# Side-chain replacements in a nanobody directed at a PepSY domain

The target was a PepSY domain-containing protein from Rhodobacterales. Its site combined a helical face, a largely acidic loop and neighbouring strands.

Target sequence: MKTLLAAATTLCLLAQVAHAQDDDAPSPEAVERIMTMLSEMRCEMSPDDIEVEDEGGYDLDDVICEDQGQMDIKLDADFNEVSRRLE

Starting nanobody: EVQLVESGGGLVKPGGSLRLSCAASGFTISYYALAWFRQAPGKEREFVSAISTLGRTDYADSVKGRFTISRDNAKNSLYLQMNSLRAEDTAVYYCAAGYLSSRNVSDIDIHVWGQGTLVTVSS

Backbone model:
């Protein structure tokens, strides 16, 4: 009868809220939009490197594009490219 | 339901070939890096090959030149062509999907695992 208590230590999921819940993390919908857009541009990245900016918009760090190497890309809140910086 | 299902495993003689397939359902592979892993009896699961969304590939040294990974996003499928098979290639082969966790194609944060298909290389 105590196996649920061991499984209920998924309460650790709740106990981690202060660090695991950064409100600046992109929504799953934004991640899907950004990853789709990058694929169409022949680029790829780890979604872990997407940051939401204070005024809206997104910083995409360590983007790899075909034949171009690594860069950083900044998007506005509507997913339009604002700038990019090659490494 | 999100699933990866492997097929094409079986018994093959040394020097032979097999083509493994991995069909995804419940999600599209287009946005994911994909990989093959294998686990031989008594050994740890090990990396075999990976392919990014851009088609960049990587292979374990033990399979380079013999195995070819490919993806077909239109069929929502991943493949592994295995040539010049050896007894040490005997294992359960798993496909996997996830996001890259670095620029290295083999560094994938795996979100979905298949259930595996057995490949036996034996006389």
């Amino acid at each position: 009868m105590k196996t649920l208590l061991a499984a209920a230590t998924t309460l650790c999921l709740l106990a981690q809220v202060a660090h695991a819940q950064d409100d600046d993390a992109p929504s799953p919908e934004a991640v899907e939009r950004i990853m789709t857009m990058l694929s169409e541009m022949r680029c790829e990245m780890s979604p872990d490197d997407i940051e939401v900016e204070d005024e809206g918009g997104y910083d995409l760090d360590d983007v790899i594009c075909e034949d171009q190497g690594q860069m950083d890309i900044k998007l506005d809140a509507d997913f339009n490219e604002v700038s990019r910086r090659l490494e | 339901e999100v699933q990866l299902v492997e097929s094409g495993g079986g018994l093959v003689k040394p020097g032979g070939s097999l083509r493994l397939s991995c069909a995804a359902s419940g999600f599209t592979i287009s946005y994911y890096a994909l990989a093959w892993f294998r686990q031989a009896p008594g050994k740890e699961r090990e990396f075999v090959s990976a392919i990014s969304t851009l088609g960049r590939t990587d292979y374990a040294d033990s399979v380079k030149g013999r195995f070819t990974i490919s993806r077909d996003n239109a069929k929502n499928s991943l493949y592994l062509q295995m040539n010049s098979l050896r007894a040490e290639d005997t294992a359960v082969y798993y496909c996997a999907a996830g996001y890259l966790s670095s620029r290295n194609v083999s560094d994938i944060d795996i979100h979905v695992w298949g259930q595996g298909t057995l490949v036996t290389v034996s006389s």

All structures and binding effects described here were computed, and none was measured. Residues are numbered sequentially along each chain, without an antibody scheme.

In the starting model, the binder's CDR2 surrounded target E44: S52, T53 and the L54 backbone formed hydrogen bonds, and R56 a salt bridge. Binder Y31 and Y99 lay against the helix, L100 along the loop and R103 on the strands. Each step modified the best design so far, the incumbent.

## The helical and strand flanks

The first step, Y31T+T53H+L100S, probably left the binder holding the target less tightly, according to the prediction. Binder Y31 had rested on target T36, while T53 and L100 had both met target E44. The variant could not be placed reliably, so the loss could not be traced to any one contact, and the starting design stayed.

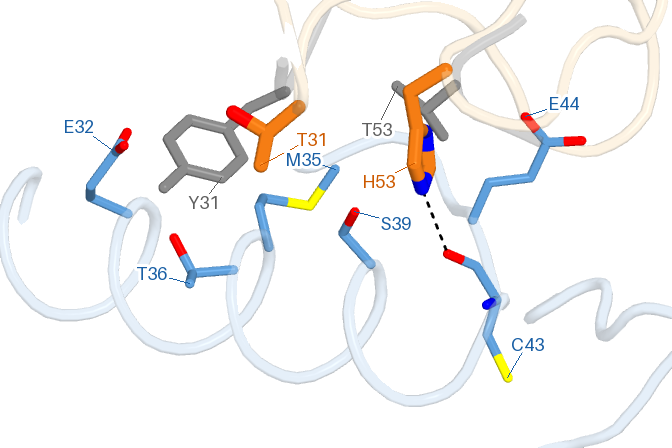
Binder T53H and Y31T near target T36 and E44, with old side chains gray, new ones orange and target residues blue. Throughout, dashed lines are the polar contacts of just the one model drawn; the text follows the consensus of the predictions, so the two can differ.

Set against the incumbent, the R103K variant was predicted to bind tighter, and it was carried forward. In CDR3, arginine had lain against target I64 and Q70. Lysine kept the I64 contact, reached target D62 and hydrogen-bonded to Q70. Since both residues are positive, the gain plausibly came from the fit of a compact amine in place of a broad guanidinium group.

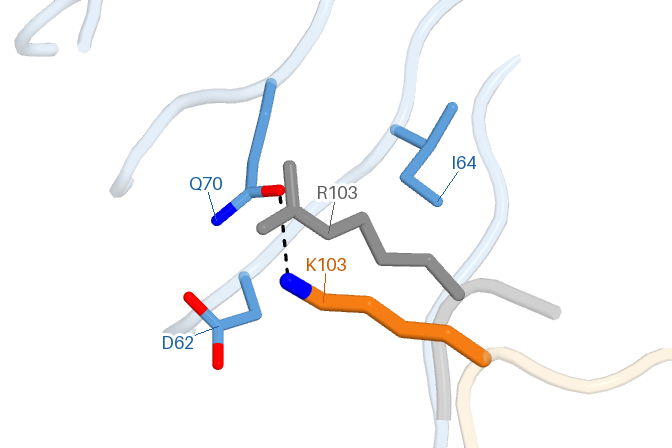
Binder R103K beside target D62, I64 and Q70.

## CDR2 and the surrounding contacts

S52M+R56I+K103S was classified by the prediction as strongly affinity-reducing. It removed the binder hydroxyl and positive charge that had engaged target E44, along with the amine bonded to target Q70. No dependable pose emerged, but hydrophobic side chains would be poor substitutes for polar partners of a carboxylate.

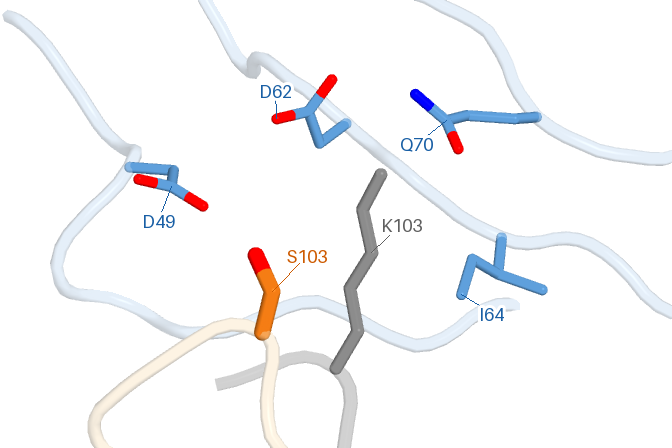
Binder K103S, overlaid on the earlier pose, near target D62, I64 and Q70.

Y31L+S52Y+T53K was expected to leave the binder attached far less tightly. In the incumbent, Y31 touched target T36 and S39, and the small residues S52 and T53 hydrogen-bonded to target E44. Tyrosine and lysine may have crowded that glutamate, although the variant's placement was too uncertain to show this.

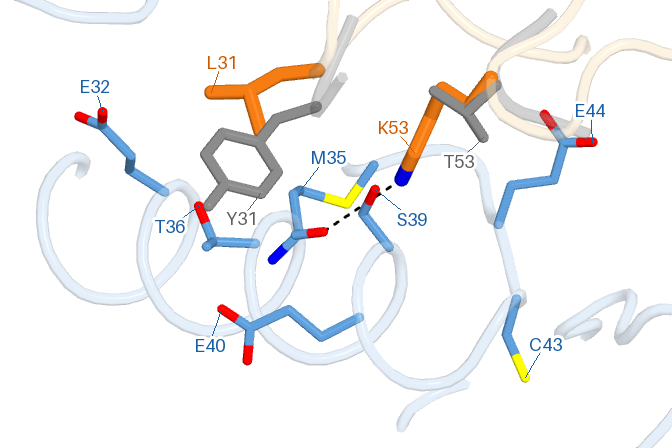
Binder T53K and Y31L near target T36, S39 and E44.

Compared with the incumbent, the R56Y variant bound far more weakly in the model. This single replacement removed the salt bridge to target E44 and left no well-defined complex. Tyrosine can donate a hydrogen bond but is uncharged, which suggested that arginine's charged, two-pronged head mattered here.

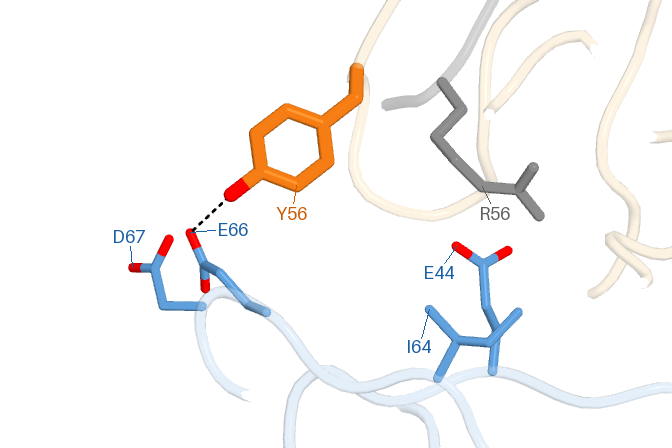
Binder R56Y among target E44, I64, E66 and D67.

The computed classification of S52Y+L100N+K103R was strongly affinity-reducing, with no trustworthy pose. The step reversed the favourable lysine replacement and altered two binder neighbours of target E44, enlarging the serine and making the leucine polar. The reversal probably contributed, but the shares of the other two were unresolved.

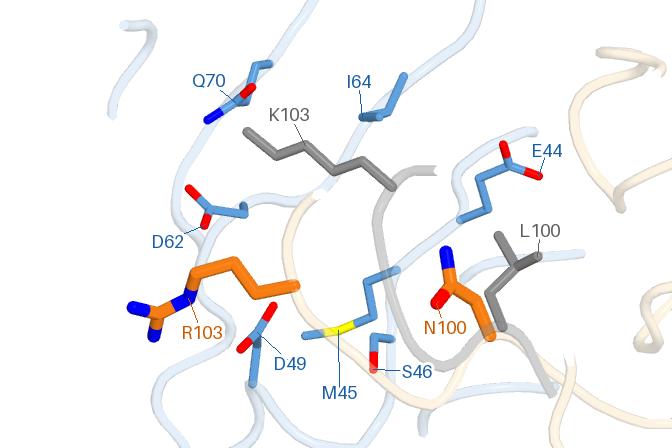
Binder K103R and L100N, overlaid on the earlier pose, near target E44, S46 and Q70.

By prediction, Y31M+T53V+V105A probably left binding much looser. The binder lost an aromatic ring from the target helix and a hydroxyl beside target E44, whereas V105 had made no persistent contact. Alanine there might have changed the shape of CDR3, but without a settled pose the contacts offered no explanation.

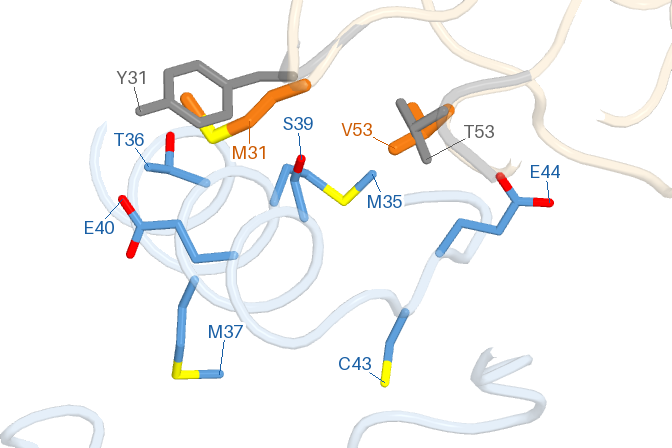
Binder Y31M and T53V, overlaid on the earlier pose, near target T36, S39 and E44.

## The acidic loop and adjoining strands

Relative to the incumbent, T53I+L100T+S101H was modelled as the tighter binder and took its place. Binder I53 kept the backbone hydrogen bond to target E44 and exchanged the side-chain bond for packing. T100 retained the backbone bond to target S46 but no longer lay against E44. H101 hydrogen-bonded to target D49, where serine had only grazed S46 and D48.

The binder also shifted. Its Y31 moved from target T36 and S39 to M35, its S30 lost a backbone bond to S39, and its Y99 gained contact with S46 and D48. No replacement could be credited alone, but the hydroxyl at binder position 53 was evidently dispensable in this setting.

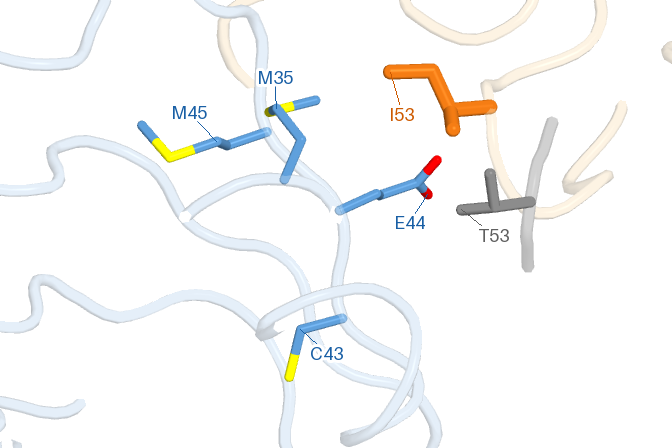
Binder T53I beside target M35, C43, E44 and M45.

L54V+H101G+S102E fell into the strongly affinity-reducing class of predictions. Binder L54 had covered target R42, C43 and E44, a span that valine might not reach. Glycine gave up the bond to target D49, and glutamate added negative charge near an acidic surface. These remained inferences, as the complex could not be modelled convincingly.

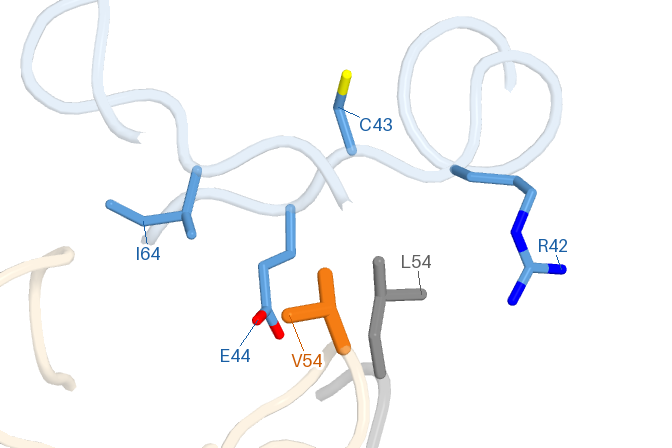
Binder L54V, overlaid on the earlier pose, near target R42, C43 and E44.

S52D+I53Q+L54W was predicted to leave the binder holding on far less tightly. All three original residues had hydrogen-bonded to target E44, the latter two through the backbone. No reliable arrangement was found, but aspartate could have repelled that glutamate, and tryptophan may have been too large for the leucine's place.

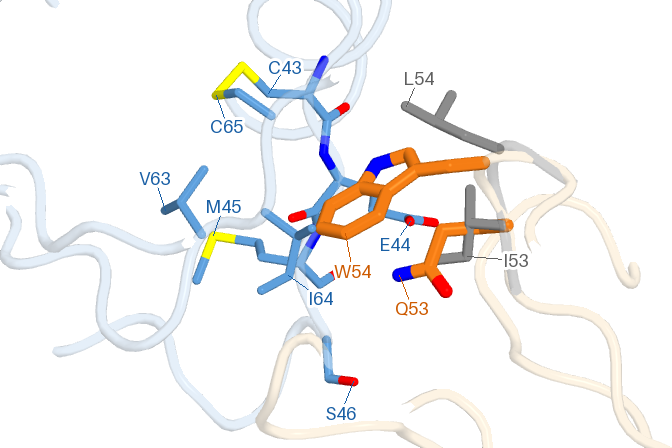
Binder L54W and I53Q, overlaid on the earlier pose, near target C43, E44 and I64.

Beside the incumbent, H101G+K103R+I110P was computed to bind far more weakly, and its position on the target was indeterminate. It removed the histidine bond to target D49 and the lysine then resting on target I64 and G69. Binder I110 had no lasting contact, although proline there, together with a flexible glycine, could have disturbed CDR3.

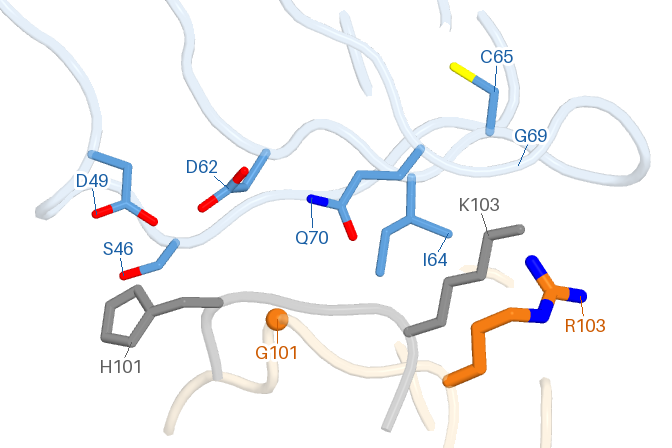
Binder H101G and K103R near target D49, I64 and G69.

S102D alone was classed as strongly affinity-reducing in the calculation and gave no credible pose. The binder's serine had only brushed target I64 and Q70, so lost contacts hardly explained the result. Repulsion by the acidic target was a reasonable inference, also consistent with the step containing S102E.

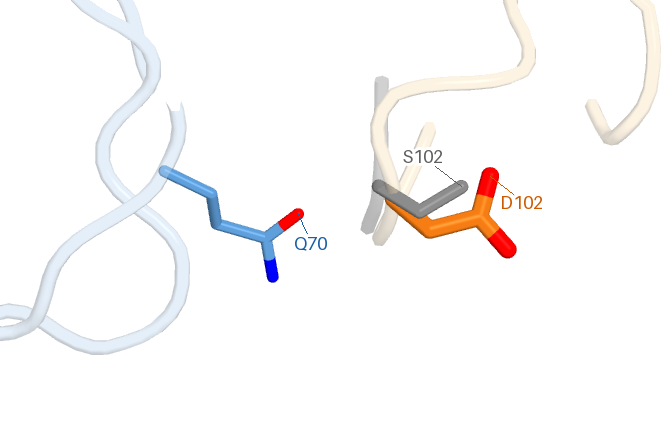
Binder S102D, overlaid on the earlier pose, beside target Q70.

R56Y+Y99W+H101Y most likely left binding much weaker, as modelled, and the variant's orientation was unclear. Larger rings replaced binder Y99, which had lain along target S46, P47 and D48, and H101, the partner of target D49. Because R56Y had already been damaging alone, the step said little about either CDR3 replacement.

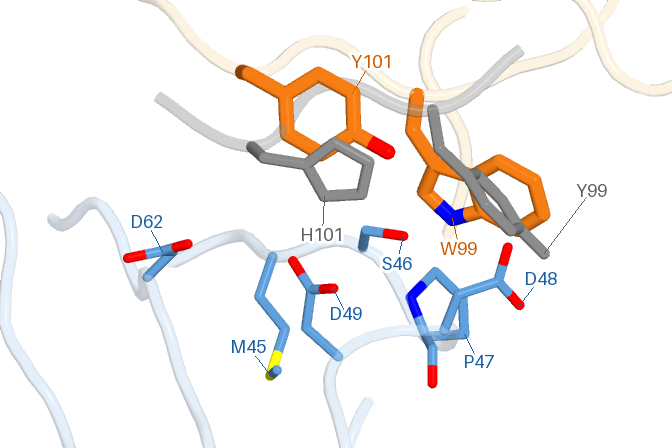
Binder H101Y and Y99W along target S46, P47, D48 and D49.

## CDR1 and the helical face

Against the incumbent, the Y31I+T100L+H101S variant was predicted to bind far tighter and was carried forward. Binder I31 contacted both target M35 and T36, where tyrosine had reached only M35. L100 kept the backbone bond to target S46, and S101 relinquished the bond to D49, which was therefore not essential.

As the pose moved, binder L54 gained target I64 and C65, and binder Y99 left S46 and D48 while gaining target V31. A compact, branched residue on the helix may have allowed better hydrophobic packing on both flanks, though the two restored CDR3 residues could also have contributed.

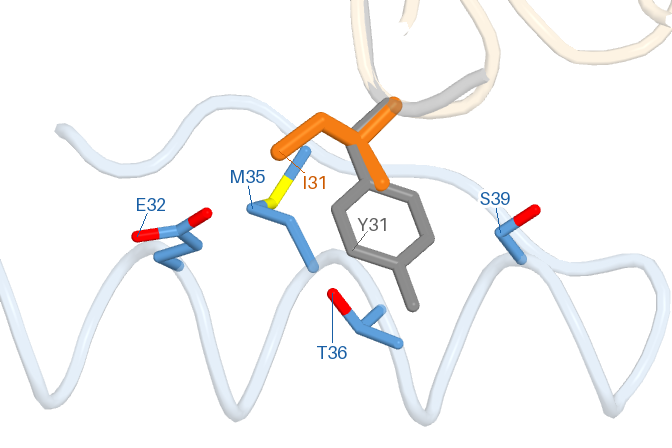
Binder Y31I near target M35 and T36, with the old binder overlaid on the new pose.

The predicted class of S30Q+I31R+R56K was strongly affinity-reducing. Binder R31 formed a salt bridge to target E32 and a hydrogen bond to T36 while still touching M35. However, K56 lost the salt bridge to target E44, and Q30 found no stable partner where serine had skimmed target S39. The binder shifted, gaining loop contacts through Y99 and L100 but losing those of L54 with target I64 and C65 and of Y99 with V31. The new polar bonds apparently did not compensate, and positive charge alone seemed insufficient at position 56.

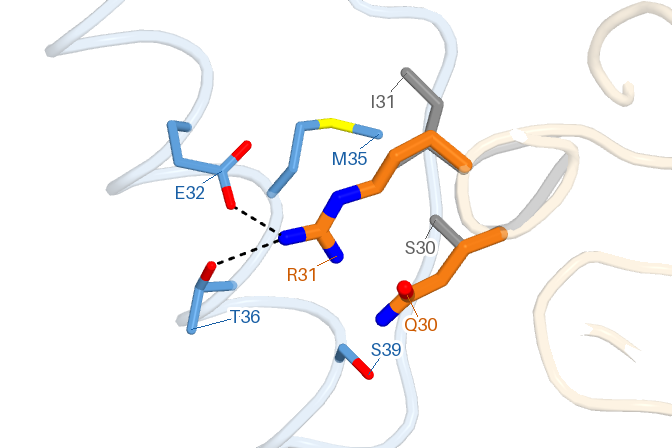
Binder I31R and S30Q near target E32, M35, T36 and S39, with the old binder overlaid on the new pose.

I31T+I53H+Y99L was expected to leave the target far less tightly bound. Binder T31 lost target M35 and T36 and scarcely reached S39, while L99 kept target P47 but lost V31 and M35. H53 lay against target S39 and E44 without the former backbone bond. Binder L54 and K103 both left target I64, although R56 gained it and L100 met E44. Reduced coverage of the helix and the missing hydrogen bond were both plausible causes.

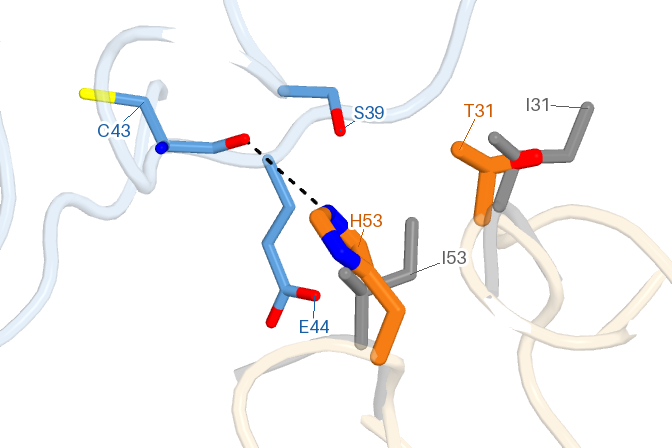
Binder I53H and I31T near target S39, C43 and E44, with the old binder overlaid on the new pose.

## The interface as a whole

The best design differed from the start by Y31I+T53I+R103K. It was predicted to bind far more tightly, with a confidently modelled interface.

Final nanobody: EVQLVESGGGLVKPGGSLRLSCAASGFTISIYALAWFRQAPGKEREFVSAISILGRTDYADSVKGRFTISRDNAKNSLYLQMNSLRAEDTAVYYCAAGYLSSKNVSDIDIHVWGQGTLVTVSS

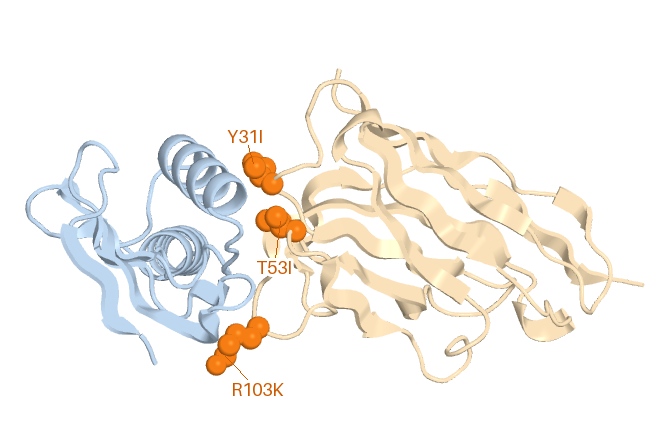
The final complex, with the target pale blue, the binder pale orange and side chains differing from the start as orange spheres.

The predictions favoured a binder that enclosed target E44 with a small hydrogen-bond donor at S52, arginine at 56 and backbone bonds from I53 and L54. Around this polar centre they favoured hydrophobic packing, with I31 and aromatic Y99 on the target helix and L54 extending to the strand. Binder position 100 supplied a backbone bond to target S46 as either leucine or threonine, and lysine was preferred to arginine at 103, beside target I64 and Q70.

The clearest replacements to avoid were R56Y and the acidic S102D, each unfavourable alone. Bulky or acidic residues at binder position 52 and departures from L54 or Y99 also fared poorly in the predictions, but only in combinations, so their individual costs remained uncertain.